The target is an ASCH domain-containing protein from the Parcubacteria group.

Target sequence: MPNKAYTLRFSKVNRDSWNAIRLGAKKIETRAATVRYREIRAGDTLAFVCGRTRFKKRARRVRIFPTVASLLRTYRVTDINPYLSSAKELRAKYDSFSKYREKIRRHGLIAIELKE

Starting antibody Fv, numbered sequentially along each chain: VH: EVQLQQSGPELVQPGASVKISCKTSGYDSSYLYIHWVKQSHGKSLEWIGGIFFGNGRTSYKQSFKDKATLTVDKSSSTAYMELNSLTSEDSAVYYCATKTGNYWGQGTLVTVSA VL: DILLTQSPAILSVSPGERVSFSCRASQSVGDNLHWFQQRINGSPRLLIEYATDLMSGIPSRFSGSGSGTDFTLTINSVESEDIADYYCQQDRSQPSTFGSGTKLEIK

The predicted pose of the binder on its target:
Amino acid sequence: MPNKAYTLRFSKVNRDSWNAIRLGAKKIETRAATVRYREIRAGDTLAFVCGRTRFKKRARRVRIFPTVASLLRTYRVTDINPYLSSAKELRAKYDSFSKYREKIRRHGLIAIELKE
Amino acid sequence: EVQLQQSGPELVQPGASVKISCKTSGYDSSYLYIHWVKQSHGKSLEWIGGIFFGNGRTSYKQSFKDKATLTVDKSSSTAYMELNSLTSEDSAVYYCATKTGNYWGQGTLVTVSA
Amino acid sequence: DILLTQSPAILSVSPGERVSFSCRASQSVGDNLHWFQQRINGSPRLLIEYATDLMSGIPSRFSGSGSGTDFTLTINSVESEDIADYYCQQDRSQPSTFGSGTKLEIK
């Protein structure tokens, strides 16, 4: 099994999500499944970076979903983002990122289950 | 490591309310998610609900949404569960636990006497 | 709600024996099934998360298997400290639910 390292960056406005990962309230990291992210495999090391600070987690399991709806048949919204409680809120959060609706439609979503 | 210390046992009259505390330590509580679980004598564990310290957002099992109220106090790093309108069916041990289930409080015995 | 059925209610074995605990879900939970130990007067203790992942600090004599609806916890050589109740829990869909438990006794 390849054991590679990847950097996942968080803007400062998303520091709460970064901290929620660090302390376990956010169990699932998701990204539009662009080519770079599709290379991530179970066992890989993920460096989570916000500003000058970083921590590491390992990927426990990686899944790709064609749509937000398919993602939510597997995972609860609160496990993806503990600050959100509904599919509507999650879609709005994704829509707040530049061109993310189109990126998700085109590439789907990657979901990364995290462990130490 | 996270530590969860619960308030002591309660002996209460039917119709009263009780507020159980769960003091967290070991990490910044602002990013902890706390679940509450009921265990009646001779019965299994039953999930009541959970609360995120970060924003106070709650989730409840439907059967408990009119029975239990979950709150947090960030300044004291303490989660609370208030149970109202107590009956003998509410007599149980109540636990707080972290979302992953790897840290549990010691439990709080609530006895509702006739 | 997803019902978890544990069987048997009581397991009575001698020290050193292999023992298996069964948990069956009323609908698929994938691998979102977790095993807990609870000693008398103690709090639940997470042994295995996600059906198979042994928690740090848990003895290697404990193992878990299964997916979907049928799950097994195994102790390959029972020790006296293993006297406890054992519960499964699903967290695939809310509300999270627990099995009725299996009591382990040592002869």
């Amino acid at each position: 099994m390849p054991n590679k390292a990847y950097t996942l960056r968080f803007s400062k406005v998303n520091r709460d999500s970064w901290n929620a990962i660090r302390l376990g309230a956010k169990k699932i990291e998701t990204r539009a499944a662009t080519v770079r992210y599709r290379e991530i495999r179970a066992g890989d090391t993920l460096a989570f970076v916000c500003g000058r600070t970083r921590f590491k987690k390992r990927a426990r399991r990686v899944r790709i979903f064609p749509t937000v709806a398919s993602l939510l048949r597997t995972y609860r919204v609160t496990d993806i983002n503990p600050y959100l409680s509904s599919a509507k809120e999650l879609r709005a959060k994704y829509d707040s990122f530049s061109k993310y609706r189109e990126k998700i439609r085109r590439h789907g979503l990657i979901a990364i289950e995290l462990k130490e | 490591e996270v530590q969860l210390q619960q308030s002591g046992p309660e002996l209460v009259q039917p119709g009263a309310s009780v507020k159980i505390s769960c003091k967290t330590s070991g990490y910044d509580s602002s990013y902890l998610y706390i679940h509450w679980v009921k265990q009646s004598h001779g019965k299994s564990l039953e999930w009541i609900g959970g609360i995120f310290f970060g924003n106070g957002r709650t989730s409840y099992k439907q059967s408990f949404k009119d029975k239990a109220t979950l709150t947090v106090d960030k300044s004291s790093s303490t989660a609370y569960m208030e149970l109202n309108s107590l009956t003998s069916e509410d007599s149980a041990v109540y636990y707080c636990a972290t979302k992953t289930g790897n840290y549990w409080g010691q439990g709080t015995l609530v006895t509702v006497s006739a | 709600d997803i019902l978890l059925t544990q069987s048997p209610a009581i397991l009575s074995v001698s020290p050193g024996e292999r023992v298996s605990f069964s948990c069956r879900a009323s609908q698929s939970v994938g691998d979102n099934l977790h095993w807990f130990q609870q000693r008398i007067n103690g709090s639940p203790r997470l042994l295995i998360e996600y059906a198979t992942d042994l928690m740090s600090g848990i003895p290697s004599r404990f193992s878990g298997s299964g997916s979907g609806t049928d799950f097994t916890l195994t102790i390959n050589s029972v020790e006296s400290e293993d006297i406890a109740d054992y519960y499964c829990q699903q967290d695939r869909s809310q509300p999270s639910t627990f099995g009725s438990g299996t009591k382990l006794e040592i002869k």

All structures and changes in binding described here are computed predictions, and none has been checked by measurement.

The first step makes two swaps, L:G30E and L:D53E (L: and H: mark the binder's light and heavy chains; target residues have no prefix). The model suggests that they leave affinity higher than before. L:Gly30 has no lasting contact, whereas L:Glu30 forms a salt bridge with Arg63. L:Glu53 keeps the aspartate's salt bridge to Arg60 and also lies against that arginine. Long acidic side chains plausibly suit this basic patch, though neither swap is tested alone. Both carry forward.

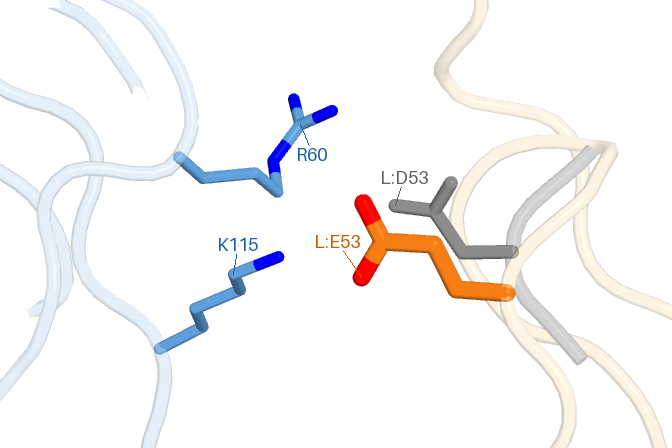
L:D53E beside Arg60 and Lys115, with the old side chain gray, the new one orange and target residues blue. Throughout, dashed lines are the polar contacts of just the one model drawn; the text goes by what most predictions agree on, which may be fewer bonds.

Predicted affinity for L:E30P: severely compromised. The glutamate that pairs with Arg63 is gone, and the binder can no longer be placed reliably. Since glycine is tolerated here, proline's rigid backbone may cost something beyond the lost charge. L:Glu30 stays.

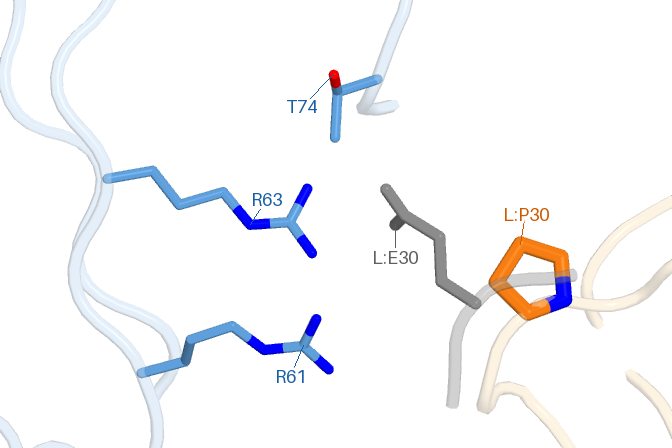
L:E30P with Arg61, Arg63 and Thr74.

Introducing H:Y31T and L:D31Q sharply decreases predicted affinity. H:Tyr31 hydrogen-bonds to Asp16 and Asn19 and rests against both and Leu23, while L:Asp31 pairs with Arg60 and Arg61. The variant has no dependable bound model, so the missing ring, the missing charge or both could be responsible. Neither swap is kept.

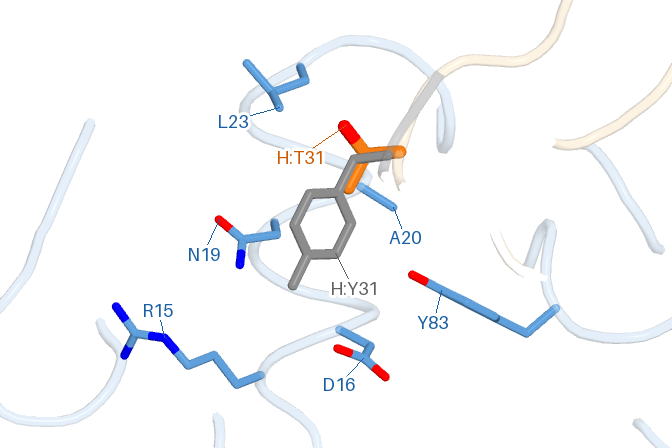
H:Y31T among Asp16, Asn19, Leu23 and neighboring target residues.

Made in the best design so far, H:N55S produces a large loss in computed binding and is dropped. H:Asn55 sits against Tyr83 and hydrogen-bonds to its backbone. Serine may be too short to do both, although the variant's placement is too uncertain to tell.

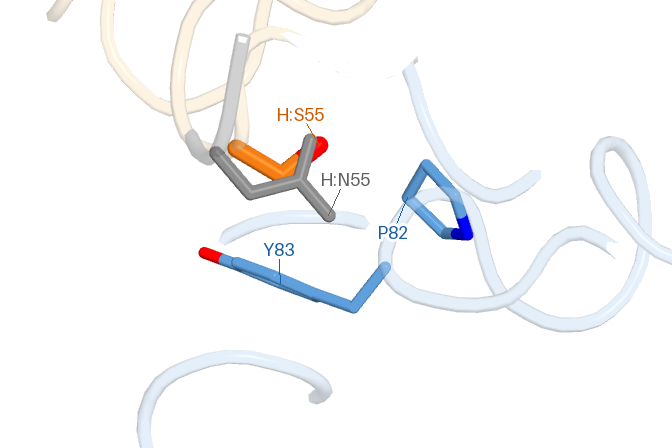
H:N55S near Pro82 and Tyr83, with the variant laid onto the earlier design's pose.

The model suggests that L:Y50F leaves affinity about where it was. Either ring lies against Arg60, so the hydroxyl seems to add little here. Elsewhere, L:Arg92 stops packing against Thr74. The tyrosine is retained.

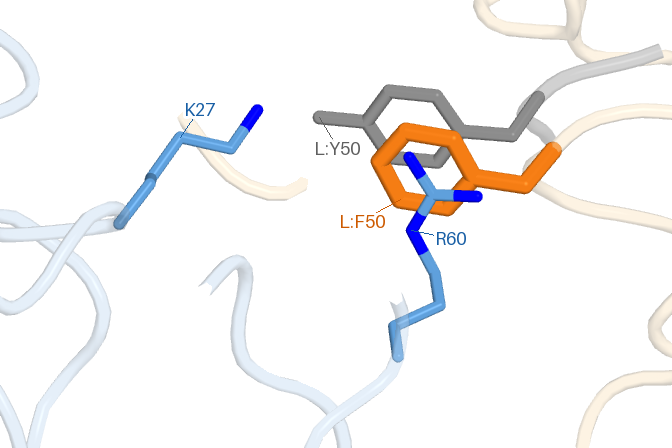
L:Y50F beside Lys27 and Arg60.

Predicted affinity for H:F52Y with L:Y50F: severely compromised. H:Phe52 nestles against Ala25, Pro82 and Tyr83, and L:Tyr50 against Arg60; after the swaps, no trustworthy complex emerges. Because L:Y50F alone is roughly neutral, suspicion falls on H:F52Y, whose hydroxyl may not fit that largely nonpolar spot. Both are discarded.

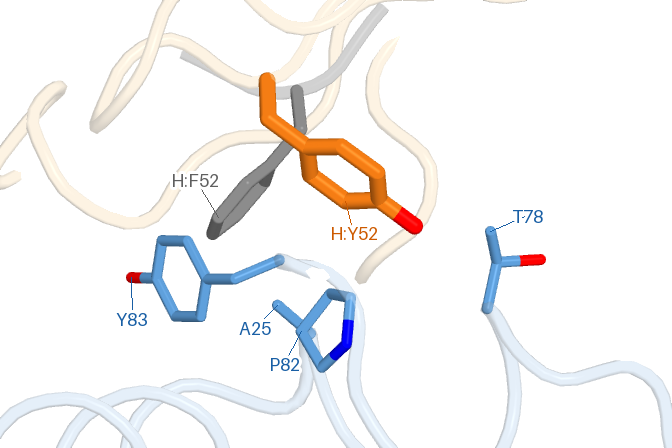
H:F52Y with Ala25, Thr78, Pro82 and Tyr83.

Introducing L:S93T leaves predicted affinity essentially unchanged. Serine and threonine both only graze Arg76, so the extra methyl probably has little to engage. H:Asn55 also loses its packing against Tyr83. The swap is not adopted.

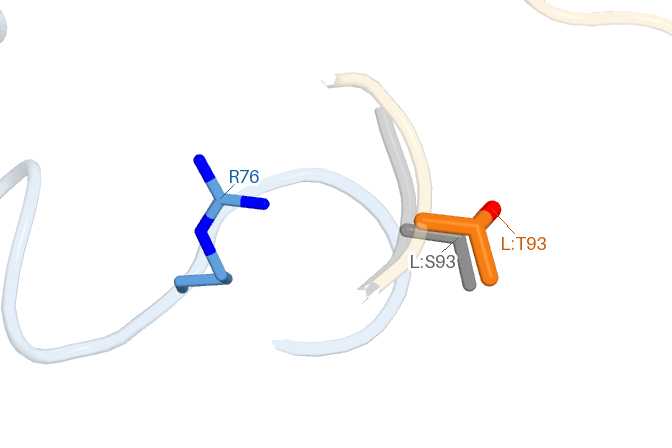
L:S93T next to Arg76.

In the best design so far, L:D31P produces a large loss in modelled binding. It removes the carboxylate that bridges to Arg60 and Arg61, and the binder's position becomes uncertain. Proline may distort the loop, but the earlier glutamine variant also lacks this charge, which suggests that the acid matters. L:Asp31 remains.

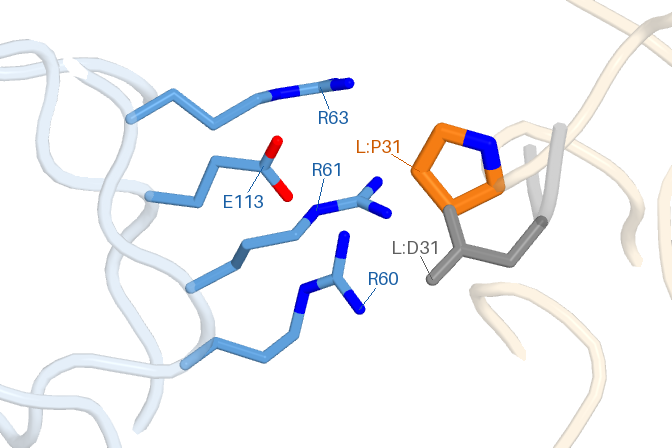
L:D31P near Arg60, Arg61, Arg63 and Glu113, with the variant superposed on the earlier design's pose.

The model suggests that H:R57N leaves affinity higher than before. H:Arg57 hydrogen-bonds to Ser85 and forms a salt bridge with Glu89. H:Asn57 instead bonds to the backbone of Pro82 and Tyr83. A short amide meeting the loop's main chain may be worth more than a flexible arginine's charge pair. This swap carries forward.

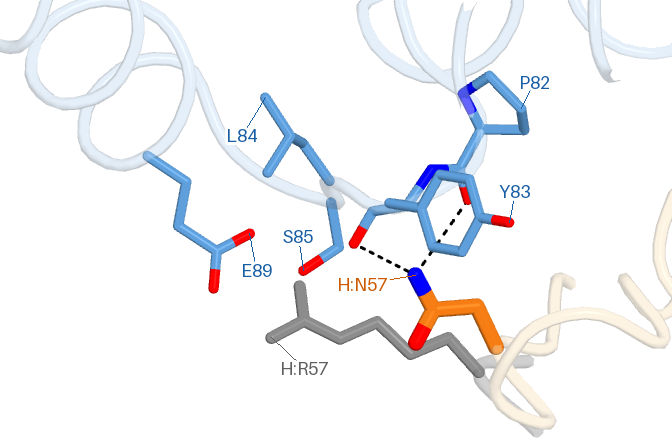
H:R57N with Pro82, Tyr83, Leu84, Ser85 and Glu89.

Predicted affinity for H:N102K, L:E53D and L:Q94E together: improved. Neither residue at H:102 makes a persistent contact. L:Glu53, by now paired with Lys115 and lying against Arg60, reverts to an aspartate that keeps only the Lys115 bridge. L:Gln94 rests on Arg76, whereas L:Glu94 just brushes it. An acid near Arg76 may help, but the contacts do not explain the gain. All three are kept.

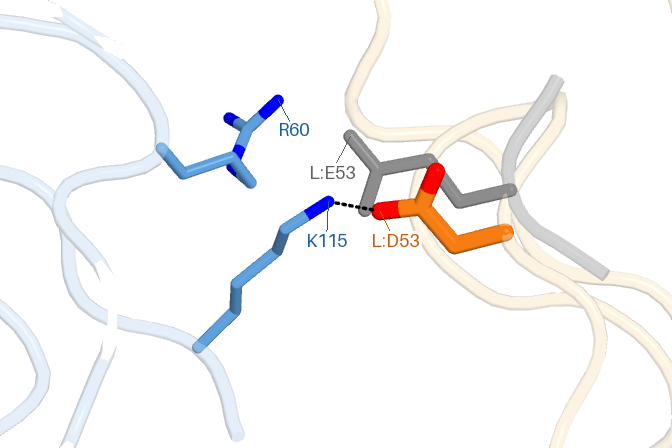
L:E53D beside Arg60 and Lys115.

Introducing H:S29R, H:L32P and H:G54S greatly decreases predicted affinity. Beforehand, H:Ser29 has no stable contact, H:Leu32 leans on Leu23 and H:Gly54 skims Tyr83. Afterward, the model finds no reliable arrangement. Proline replacing a hydrophobic contact is one plausible cause, but this step cannot separate the swaps, and all are dropped.

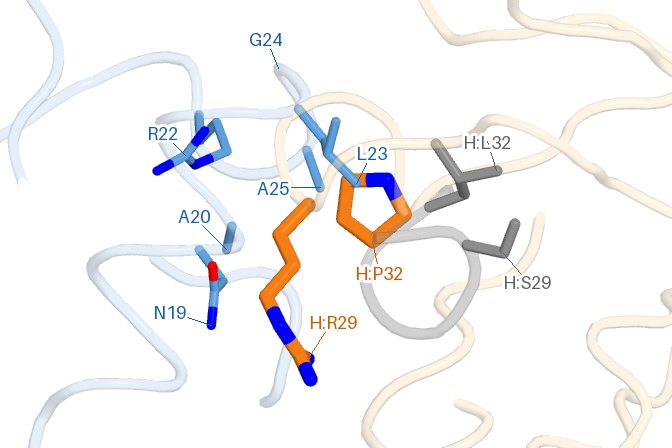
H:S29R and H:L32P near Asn19, Arg22 and Leu23, with the variant laid onto the earlier design's pose.

Applied to the best design so far, H:Y31N, H:N55F and L:E30S produce a large loss in computed binding. They remove the ring lying on Asp16, Asn19 and Leu23, the amide bonded to the Tyr83 backbone, and the acid now bridging Arg61 and Arg63. With the bound geometry unresolved, any of these could contribute. None is retained.

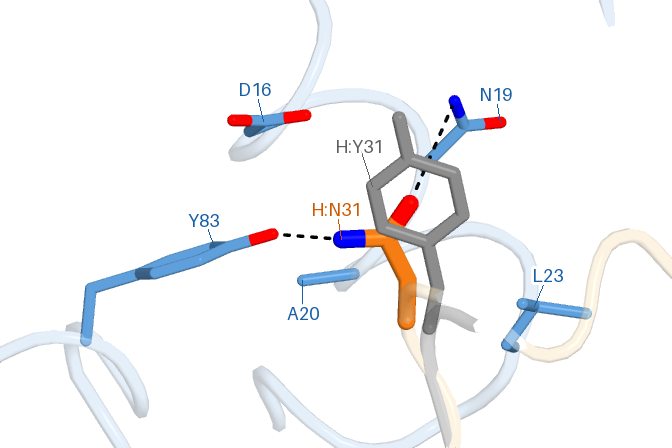
H:Y31N with Asp16, Asn19, Ala20, Leu23 and Tyr83.

The model suggests that H:D28L, L:Y50R and L:D91W leave affinity far lower than before. Position H:28 stays at the fringe, near Leu23. L:Tyr50 hydrogen-bonds to Lys27, whereas L:Arg50 brings positive charge close to Lys27 and Arg60, despite gaining a salt bridge to Glu113. L:Trp91 lies against Arg76 without the aspartate's salt bridge and backbone hydrogen bond. A poorer charge match with this basic surface is a likely explanation, though no swap is isolated. The set is discarded.

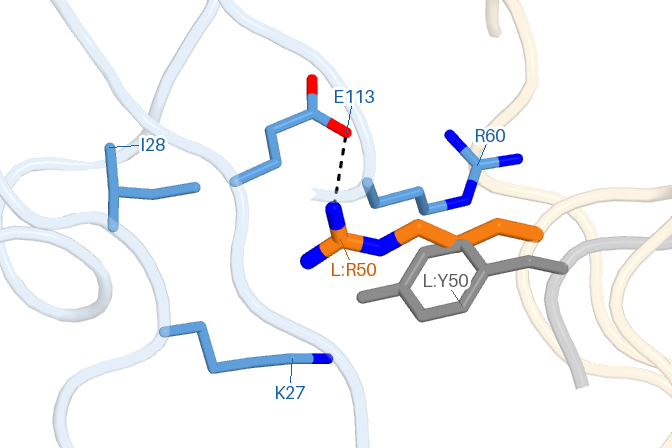
L:Y50R among Lys27, Ile28, Arg60 and Glu113.

Predicted affinity for H:Y31N alone: severely compromised. Asparagine touches Asn19, Ala20 and Leu23 and hydrogen-bonds to Tyr83, but gives up the tyrosine's hydrogen bond and packing with Asp16. Elsewhere, a backbone bond from H:Asn57 shifts from Leu84 to Tyr83. A small polar residue apparently cannot span this helix as tyrosine does, which also fits the earlier threonine variant. H:Tyr31 stays.

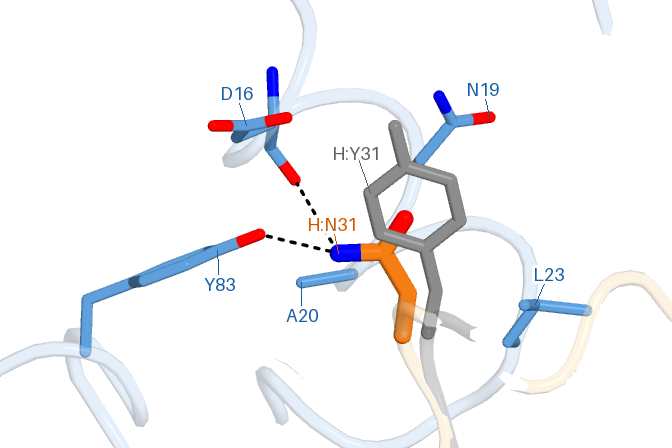
H:Y31N beside Asp16, Asn19, Ala20, Leu23 and Tyr83.

Introducing L:S96L increases predicted affinity. Serine has no regular contact, and leucine only just reaches Arg76. Meanwhile, H:Lys99 regains packing against Ala25, and L:Asp91 loses its salt bridge to Arg76. These contacts offer no clear reason, so leucine may act indirectly by settling neighboring loops. It carries forward.

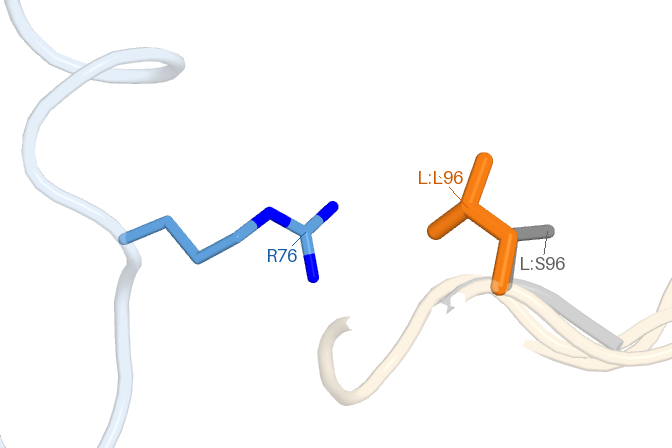
L:S96L next to Arg76.

Introduced into the best design so far, H:K99L and L:L96F produce a large loss in modelled binding. H:Lys99 hydrogen-bonds to the backbone of Ala25 and Thr78, lies along Ala25 and Lys27, and pairs with Asp79. The variant sits differently on the target, with H:Leu99 against Asn19 and Leu23, and L:96 moving from the edge of Arg76 to Leu23. Losing the lysine's polar network probably matters, though the bulkier phenylalanine may contribute. Neither is kept.

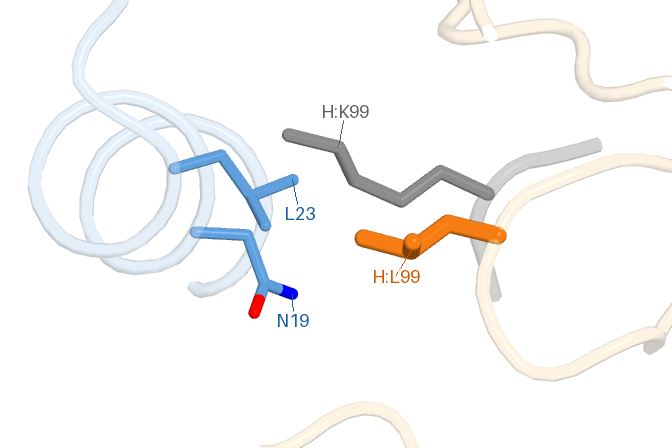
H:K99L near Asn19 and Leu23, with the old binder laid onto the new pose.

The best design overall carries H:R57N, H:N102K, L:G30E, L:Q94E and L:S96L, with L:53 back at its original aspartate. It is predicted to bind far better than the start, and its interface is modelled with confidence.

Final sequence: VH: EVQLQQSGPELVQPGASVKISCKTSGYDSSYLYIHWVKQSHGKSLEWIGGIFFGNGNTSYKQSFKDKATLTVDKSSSTAYMELNSLTSEDSAVYYCATKTGKYWGQGTLVTVSA VL: DILLTQSPAILSVSPGERVSFSCRASQSVEDNLHWFQQRINGSPRLLIEYATDLMSGIPSRFSGSGSGTDFTLTINSVESEDIADYYCQQDRSEPLTFGSGTKLEIK

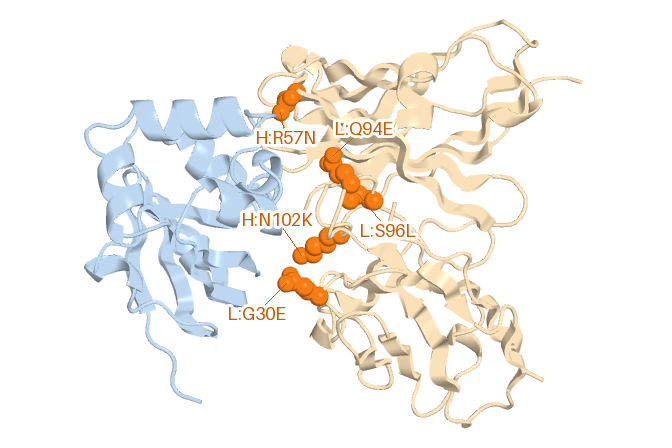
The whole final complex, with the target pale blue, the binder pale orange and side chains that differ from the start as orange spheres.

On the heavy chain, the predictions favor tyrosine at H:31 across Asp16, Asn19 and Leu23, and short amides at H:55 and H:57 to meet the backbone from Pro82 to Leu84. Combined swaps suggest, less directly, keeping leucine at H:32 against Leu23, phenylalanine at H:52 against Ala25, Pro82 and Tyr83, and lysine at H:99 to reach Asp79 and nearby backbone.

On the light chain, they favor acids facing the target's basic residues. In the final model, L:Glu30 and L:Asp31 together engage Arg60, Arg61 and Arg63, while L:Asp53 pairs with Lys115, L:Asp91 with Lys27 and L:Glu94 with Arg76. An aromatic ring suits L:50, and leucine suits L:96. The predictions argue against proline at L:30 or L:31 and against shrinking H:31 or H:55, and more tentatively against a hydroxyl on the H:52 ring or positive charge at L:50.